Fitting an antibody to Enterocin A Immunity

The helical face of Enterocin A Immunity posed a problem of mixed chemistry. Valine, leucine and alanine side chains lay among charged and amide groups, close to the protein's amino terminus. An antibody covering such a surface had to shield the greasy parts from water while offering partners to the polar groups it buried along with them.

The target sequence was: MSDKQELVLALERFDKACQNDYVNDTVNKTAVSLKKNENAAQEAKWAYQRLNQTMLAEHLKLDDEAKTALATIKKIAESDGALGGLNTFNATNVW

The starting antibody Fv, with its heavy-chain and light-chain variable domains, was: VH: EVQLVQSGAEVKKPGASVKVSCKASGYTFTEYLMHWVRQAPGQGLEWIGGIDPESGETYYRRKFQGRVTMTADTSTSTVYMELSSLRSEDTAVYYCARLLGYVPDNEKDGDYWGQGTLVTVSS VL: DVQVTQSPSSLSASVGDRVTITCRSSQSDYRNRIFITYSWYLHKPGKAPQLLIYDASTRASGVPDRFSGSGSGTDFTLTISSLQPEDFATYYCLQQYEMKGTFGQGTKVEIK

Here is the predicted structure of the unmutated complex.
């Protein structure tokens, strides 16, 4: 599964596990941005930062599903070099 | 070019199992889910499940949970679907397909379908 | 599992008619509806399904302009603005959510 698809799944799982409106808002905004942005690591960094802020402000206690999903979001956020194939994902031009 | 080539037709008796293969070429096998879809005679398309070839994680429609097993062999770029405890209503053409997901690429994320595998279950 | 209902199940129309087909999901309380996607397929006997529309409204490559998709919430629509003789086929919508797919039951379009 591509990094963008993996991020989508992790966001969906985190949102479902947390059942928190501010988490849902961050997840929805990231999902919309991902349809237009080819850089999954940048989107994951933005989402991870906002989700950490939300967890603190809302005093969230994460279950195991939420922790696993958040770990995936973090992994993608930290994978800048692993996204070196962004142009190959978006090689939509006539070759 | 993307190609999905399936194994040949099968004839089975009720209670048996069938294992259909789908060999992929022309793209990075581990980057896309592989889906399985069937069509029984006179019926519509029915989604069975899918697999992430990279992780081996599977997603099954509840109707098939417990009877279907999907696996992937990254060394041969091949996905397998095994359906057990066959019944006559499992008679169908079975397709593997690489379907577009939530975040499609404009040109490389197009839909690709195998040629289909007829599985006939008869007493 | 979610059920997806297409309407109508079949129709007869003349060349040049405007045809509308709808899909509706049985589930309306999705937590994160942004991740629901709809696709539309054309299926003729003896051929694999052909993608027409993905992501609710985006035409697949090579698909004529007469095909358009739209939708909001749980209801999604395929429109054929001017039916052509080659458009007789069975049409399916596909909903994808949580990595699982659900096809509608199909709409058979017959041209008189």
């Amino acid at each position: 599964m591509s990094d963008k698809q993996e991020l989508v799944l992790a966001l969906e799982r985190f949102d479902k596990a947390c059942q928190n409106d501010y988490v849902n808002d961050t997840v929805n905004k990231t999902a919309v941005s991902l349809k237009k942005n080819e850089n999954a690591a940048q989107e994951a960094k933005w989402a991870y930062q906002r989700l950490n802020q939300t967890m603190l402000a809302e005093h969230l206690k994460l279950d195991d599903e939420a922790k696993t999903a958040l770990a995936t979001i973090k992994k993608i956020a930290e994978s800048d070099g692993a996204l070196g194939g962004l142009n190959t994902f978006n090689a939509t031009n006539v070759w | 070019e993307v190609q999905l080539v399936q194994s040949g037709a099968e004839v089975k008796k009720p209670g048996a199992s069938v294992k259909v293969s789908c060999k992929a070429s022309g793209y990075t096998f581990t980057e896309y889910l592989m889906h399985w879809v069937r069509q029984a005679p006179g019926q519509g398309l029915e989604w069975i499940g899918g697999i992430d070839p990279e992780s081996g994680e599977t997603y099954y429609r509840r109707k098939f949970q417990g009877r279907v097993t999907m696996t992937a062999d990254t060394s041969t770029s091949t996905v397998y679907m095994e359906l057990s405890s066959l019944r006559s209503e499992d008679t169908a053409v079975y397709y593997c397909a690489r379907l577009l997901g939530y975040v499609p690429d404009n040109e490389k994320d197009g839909d690709y379908w195998g040629q289909g595998t007829l599985v006939t279950v008869s007493s | 599992d979610v059920q997806v209902t297409q309407s109508p199940s079949s129709l007869s129309a003349s060349v040049g008619d405007r045809v509308t087909i709808t899909c509706r999901s049985s589930q309306s309380d999705y937590r994160n509806r942004i991740f629901i996607t709809y696709s539309w397929y054309l299926h003729k006997p003896g051929k694999a399904p052909q993608l027409l529309i993905y992501d609710a409204s985006t035409r697949a490559s090579g698909v004529p302009d007469r095909f358009s998709g739209s939708g909001s919430g749980t209801d999604f629509t395929l429109t054929i603005s001017s039916l052509q003789p080659e458009d007789f086929a069975t049409y399916y919508c596909l909903q994808q959510y949580e990595m699982k797919g659900t096809f509608g039951q199909g709409t058979k379009v017959e041209i008189k």

Nothing was measured at the bench, so every structure and binding effect here is a computed prediction. Residues are numbered sequentially along each chain, not by an antibody convention. In each round, a script made swaps in the best design so far, called the parent.

With heavy-chain P104L and light-chain E98Y introduced in round one, predicted affinity fell sharply. Light-chain Glu98 had formed a salt bridge with target Lys16, despite lying near the like-charged target Glu12, while heavy-chain Pro104 had no lasting contact. The variant could not be placed reliably on the target, so the loss of that charge pair was only a possible explanation. The starting design remained the parent.

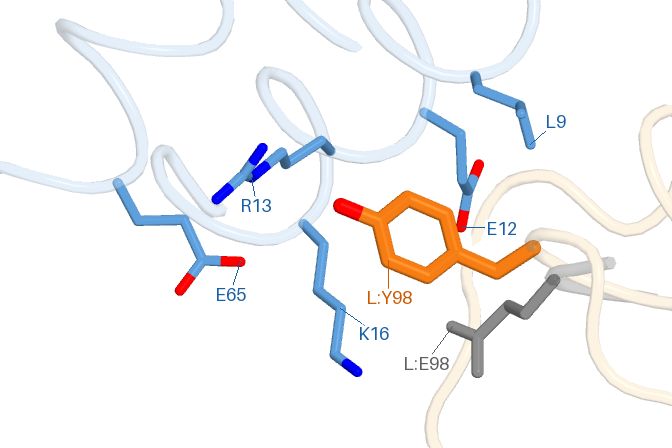
Light-chain E98Y, with the old side chain in gray, the new one in orange, and target residues including Glu12 and Lys16 in blue. The close-ups each come from a single predicted structure, whose polar contacts are dashed; some don't hold up in repeat predictions, and the text doesn't count them.

In round two, grafting light-chain R33P onto the parent greatly improved its modelled grip. The arginine had no steady partner, and the proline only grazed target Asn28. Its neighbours, however, gained hydrogen bonds to that asparagine, through light-chain Asn32 and the backbone of light-chain Arg31. Proline restricts backbone motion, so it may have held the first light-chain binding loop in a useful shape. Some heavy-chain packing and a bond to the backbone of target Asn20 were lost, but this design became the parent.

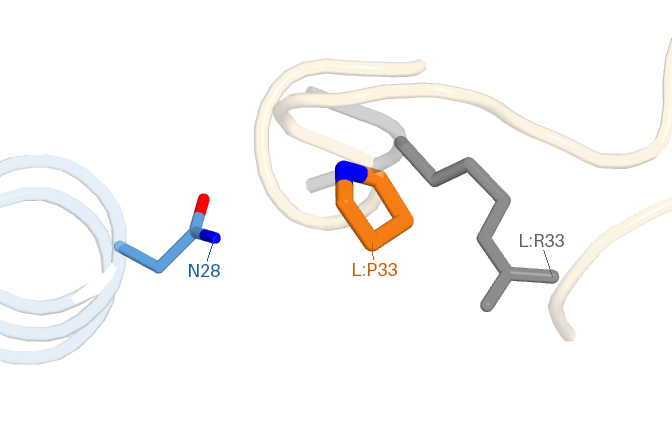
Light-chain R33P beside target Asn28.

Round three's heavy-chain E54A and light-chain R31K seemed to leave predicted affinity lower. Light-chain Arg31 had made a salt bridge with target Asp15 and rested against target Gln19 and Asn24, whereas lysine merely lay against target Lys16. Lysine keeps the charge but lacks arginine's flat, branched hydrogen-bonding group. The heavy-chain alanine also gave up a hydrogen bond to the backbone of target Met1, so either swap could have contributed, and neither was kept.

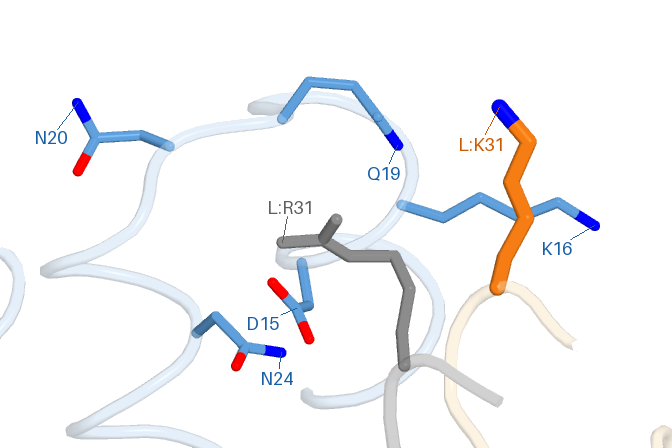
Light-chain R31K with target Asp15, Lys16, Gln19 and Asn24.

My read on light-chain N32Y, in round four, was a large loss in predicted affinity. Asparagine had hydrogen-bonded to target Asp15 and Asn28. Tyrosine kept the first bond and added packing on target Glu12 and Val27, but dropped the second, while light-chain Arg31 lost its hold on target Gln19 and Asn24. The ring probably disturbed a polar network suited to a smaller residue, and the parent stood.

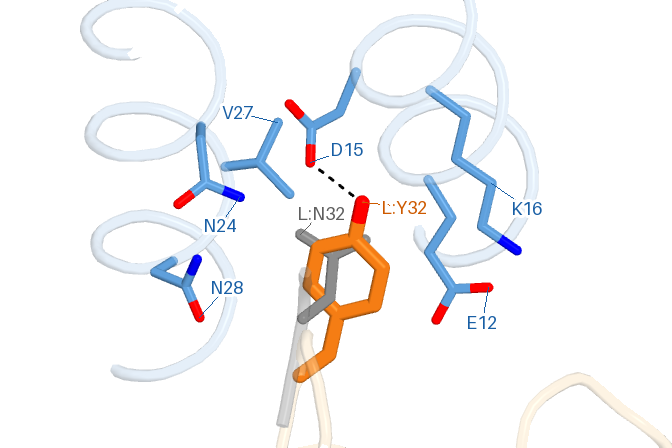
Light-chain N32Y with target Glu12, Asp15, Val27 and Asn28.

With heavy-chain P104L and light-chain F35L introduced in round five, computed affinity rose. Light-chain Phe35 had nestled against target Val8, Leu11, Glu12 and Ala31, and leucine retained all of these except Leu11. Heavy-chain position 104 made no steady contact before or after. Leucine evidently could cover this largely nonpolar patch, but the contacts did not explain the gain or assign it to either swap. Both were carried forward.

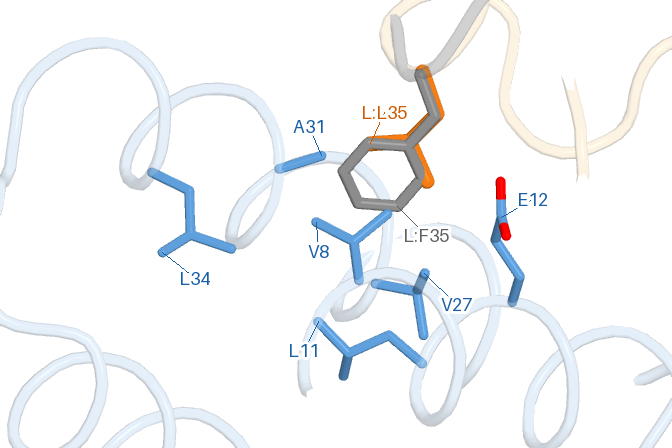
Light-chain F35L with target Val8, Leu11, Glu12 and Ala31.

In round six, adding heavy-chain L33F and light-chain E98Y to the parent greatly loosened its predicted grip. The light-chain tyrosine leaned on target Leu9 and Glu12 in place of the salt bridge to target Lys16. The heavy-chain swap removed only a glancing contact with target Met1. The missing charge pair looked the likelier cause, though the swaps were not separated, and both were discarded.

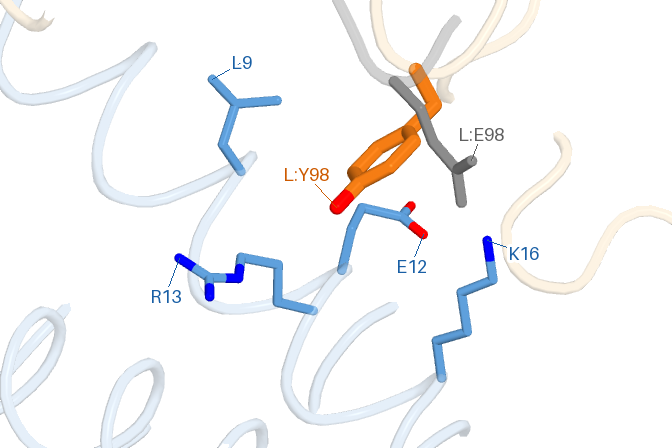
Light-chain E98Y with target Leu9, Glu12, Arg13 and Lys16.

It appeared that round seven's heavy-chain E107D and light-chain I34G left modelled affinity much lower. Light-chain Ile34 had packed against target Val32 and Lys35, while glycine offered only a backbone hydrogen bond to that lysine. Neither acid at heavy-chain position 107 engaged the target steadily. Removing the isoleucine side chain plausibly cost both hydrophobic cover and loop stiffness. The parent was unchanged.

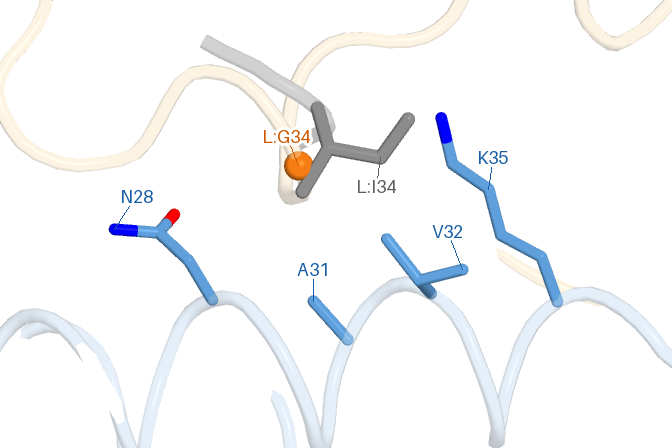
Light-chain I34G with target Ala31, Val32 and Lys35.

For heavy-chain E107D with light-chain E98Y, in round eight, my read was a steep drop in expected affinity. Heavy-chain position 107 again stayed out of contact. The tyrosine now reached target Lys16 as well as Glu12, but a neutral ring could not replace a salt bridge. Light-chain E98Y had fared badly with every companion, which pointed to the value of the glutamate, although the swap was never tried alone. This pair was dropped too.

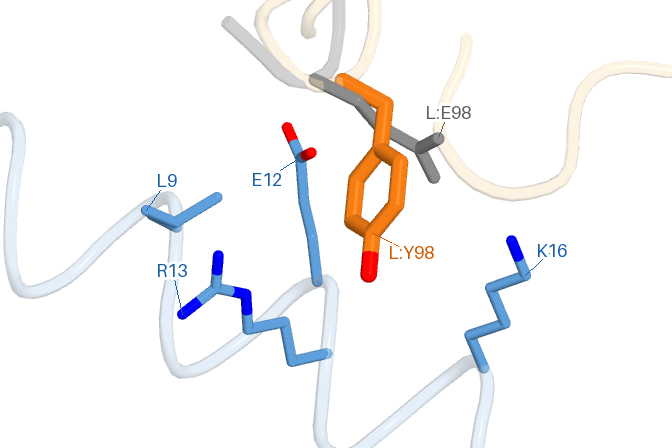
Light-chain E98Y among target Leu9, Glu12, Arg13 and Lys16.

With heavy-chain D52I/L100I introduced in round nine, predicted affinity held roughly steady. Heavy-chain Ile52 still lay against target Met1 but could not make the aspartate's hydrogen bond to its backbone. Heavy-chain position 100 had no regular contact in either form. Elsewhere, heavy-chain Tyr59 gained a hydrogen bond to target Arg13, perhaps offsetting the loss. The parent was retained.

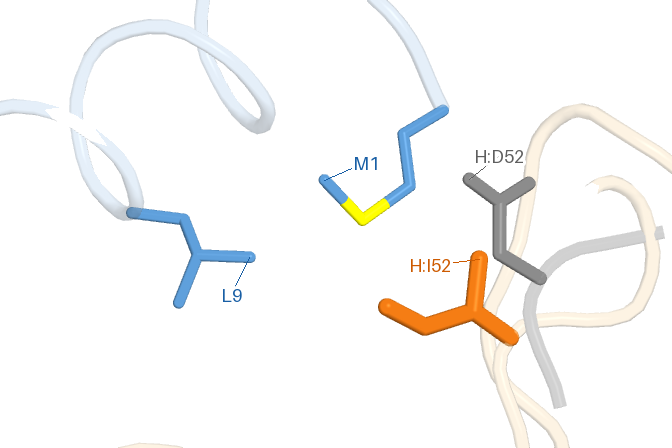
Heavy-chain D52I with target Met1 and Leu9.

In round ten, grafting heavy-chain L33F/Y102P onto the parent tightened its computed grip. Heavy-chain Tyr102 had rested on target Val8 and Lys35 and bonded to the backbone of target Ala31. Proline only brushed the surface, and heavy-chain Phe33 had no stable contact. The gains lay elsewhere: heavy-chain Val103 reached target Leu34, heavy-chain Tyr59 bonded to target Arg13, and the backbone of light-chain Ile34 bonded to target Lys35. The pair may have helped the loops settle against the target, and both swaps entered the new parent.

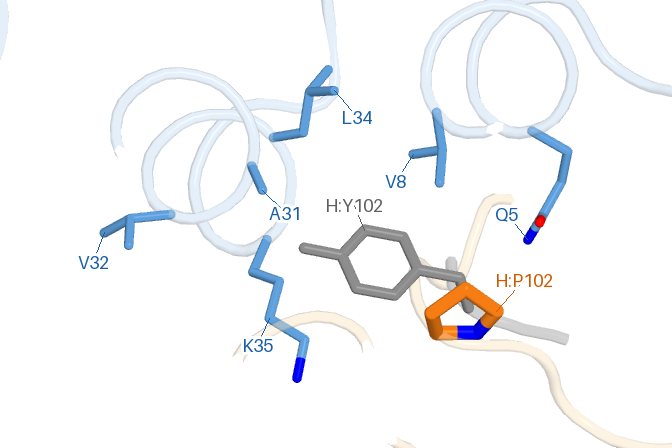
Heavy-chain Y102P with target Gln5, Val8, Ala31 and Lys35.

Light-chain R31K/I34L, in round eleven, seemed to leave predicted affinity far lower. In the parent, light-chain Arg31 tied together target Asp15, Gln19, Asn24 and Asn28, while light-chain Ile34 covered target Ala31, Val32 and Lys35. No dependable binding arrangement emerged for the variant, which was set aside. The swaps preserved charge and greasiness, suggesting that exact shape mattered at one or both positions.

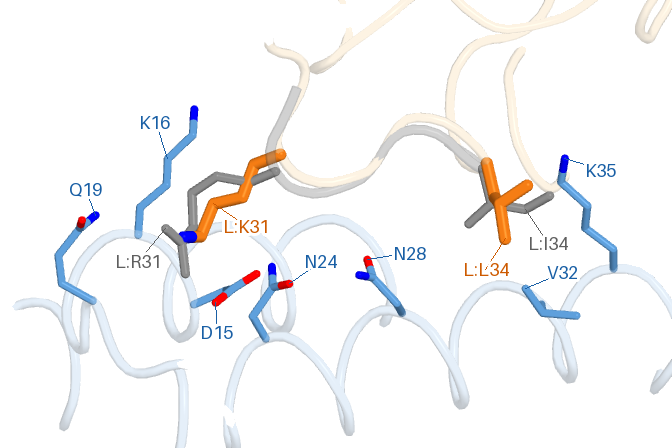
Light-chain R31K/I34L with target Asp15, Gln19, Asn24, Val32 and Lys35.

I read round twelve's light-chain L35H as a large loss in modelled affinity. Leucine had sat against target Val8, Glu12 and Ala31. The histidine variant's placement was too uncertain to assign contacts, but burying a polar ring against valine and alanine would probably strip away its water without satisfying its hydrogen bonds. Leucine stayed.

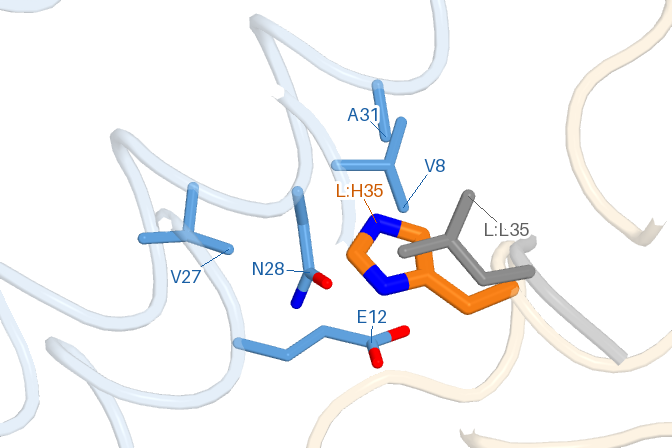
Light-chain L35H with target Val8, Glu12 and Ala31.

With heavy-chain P102S and light-chain L35F introduced in round thirteen, predicted affinity fell. Serine turned proline's faint touch on target Gln5 into a hydrogen bond, and phenylalanine extended leucine's reach to target Leu11 and Leu34. Heavy-chain Leu104 gained packing too, but heavy-chain Val103 let go of target Lys4 and Leu34, and heavy-chain Asp105 lost its bond to target Ser2. The added contacts may have come at the price of a less favorable loop arrangement. Neither swap was adopted.

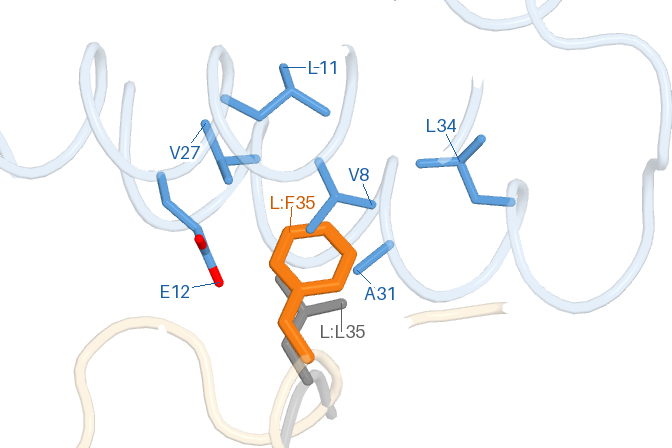
Light-chain L35F with target Val8, Leu11, Ala31 and Leu34.

In round fourteen, putting light-chain I34P into the parent severely weakened its predicted grip. Isoleucine had supplied nonpolar packing and a backbone hydrogen bond to target Lys35. The variant had no trustworthy fit to inspect, but proline reaches less far, lacks an amide hydrogen and constrains the backbone, any of which might have hurt. What had helped at neighbouring light-chain position 33 did not transfer, and isoleucine remained.

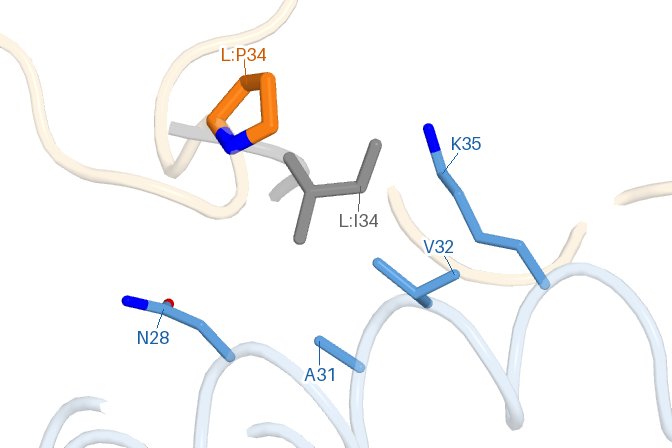
Light-chain I34P, laid onto the earlier design's pose, with target Asn28, Ala31, Val32 and Lys35.

It appeared that heavy-chain P102G/L104D, in round fifteen, left computed affinity lower. Of the target residues proline had skimmed, glycine grazed only Gln5. Aspartate exchanged leucine's backbone bond to target Lys4 for packing there and a hydrogen bond to target Ser2. Meanwhile, heavy-chain Asp105 lost its own bond to that serine, and heavy-chain Val103 lost target Leu34. The new bond thus seemed merely to replace an old one, in a loop that was probably floppier.

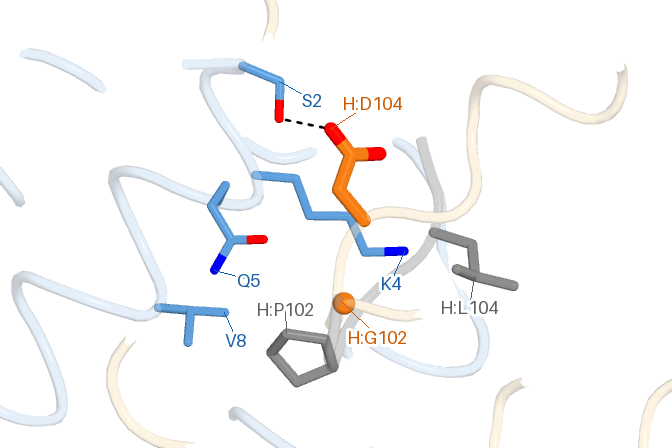
Heavy-chain P102G/L104D with target Ser2, Lys4, Gln5 and Val8.

The best design overall came from round ten. It carried heavy-chain L33F/Y102P/P104L and light-chain R33P/F35L, had a confidently modelled interface, and was predicted to bind far better than the start.

Its sequence was: VH: EVQLVQSGAEVKKPGASVKVSCKASGYTFTEYFMHWVRQAPGQGLEWIGGIDPESGETYYRRKFQGRVTMTADTSTSTVYMELSSLRSEDTAVYYCARLLGPVLDNEKDGDYWGQGTLVTVSS VL: DVQVTQSPSSLSASVGDRVTITCRSSQSDYRNPILITYSWYLHKPGKAPQLLIYDASTRASGVPDRFSGSGSGTDFTLTISSLQPEDFATYYCLQQYEMKGTFGQGTKVEIK

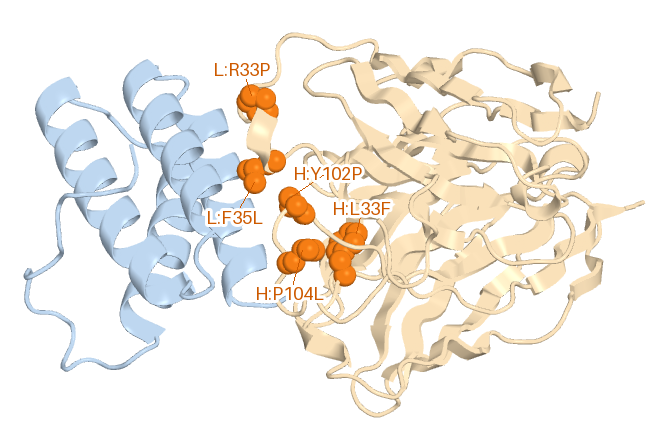
The whole final complex, with the target in pale blue, the binder in pale orange and side chains that differ from the start as orange spheres.

The predictions favored a light chain matched closely to the target's mixed chemistry. On the polar side, that meant light-chain Arg31 paired with target Asp15, a compact light-chain Asn32 bridging target Asp15 and Asn28, and an acidic light-chain Glu98 facing target Lys16. On the nonpolar side, it meant light-chain Ile34 over target Ala31 and Val32, and light-chain Leu35 against target Val8 and Ala31. Leucine came out ahead of phenylalanine there, though only in paired swaps.

The favored design also used heavy-chain Val103 to cover target Val8 and Leu34, heavy-chain Asp52, Glu54 and Asp105 to hold the target's amino-terminal end, and heavy-chain Glu57 and Tyr59 to meet target Arg13. Proline was favored beside the main contact residues, at light-chain position 33 and, less certainly, heavy-chain position 102. The predictions argued against a bulky ring at light-chain position 32, proline at 34 and histidine at 35. On the evidence of paired swaps, they also discouraged lysine at light-chain position 31, glycine or leucine at 34, and trading the charge at 98 for aromatic packing.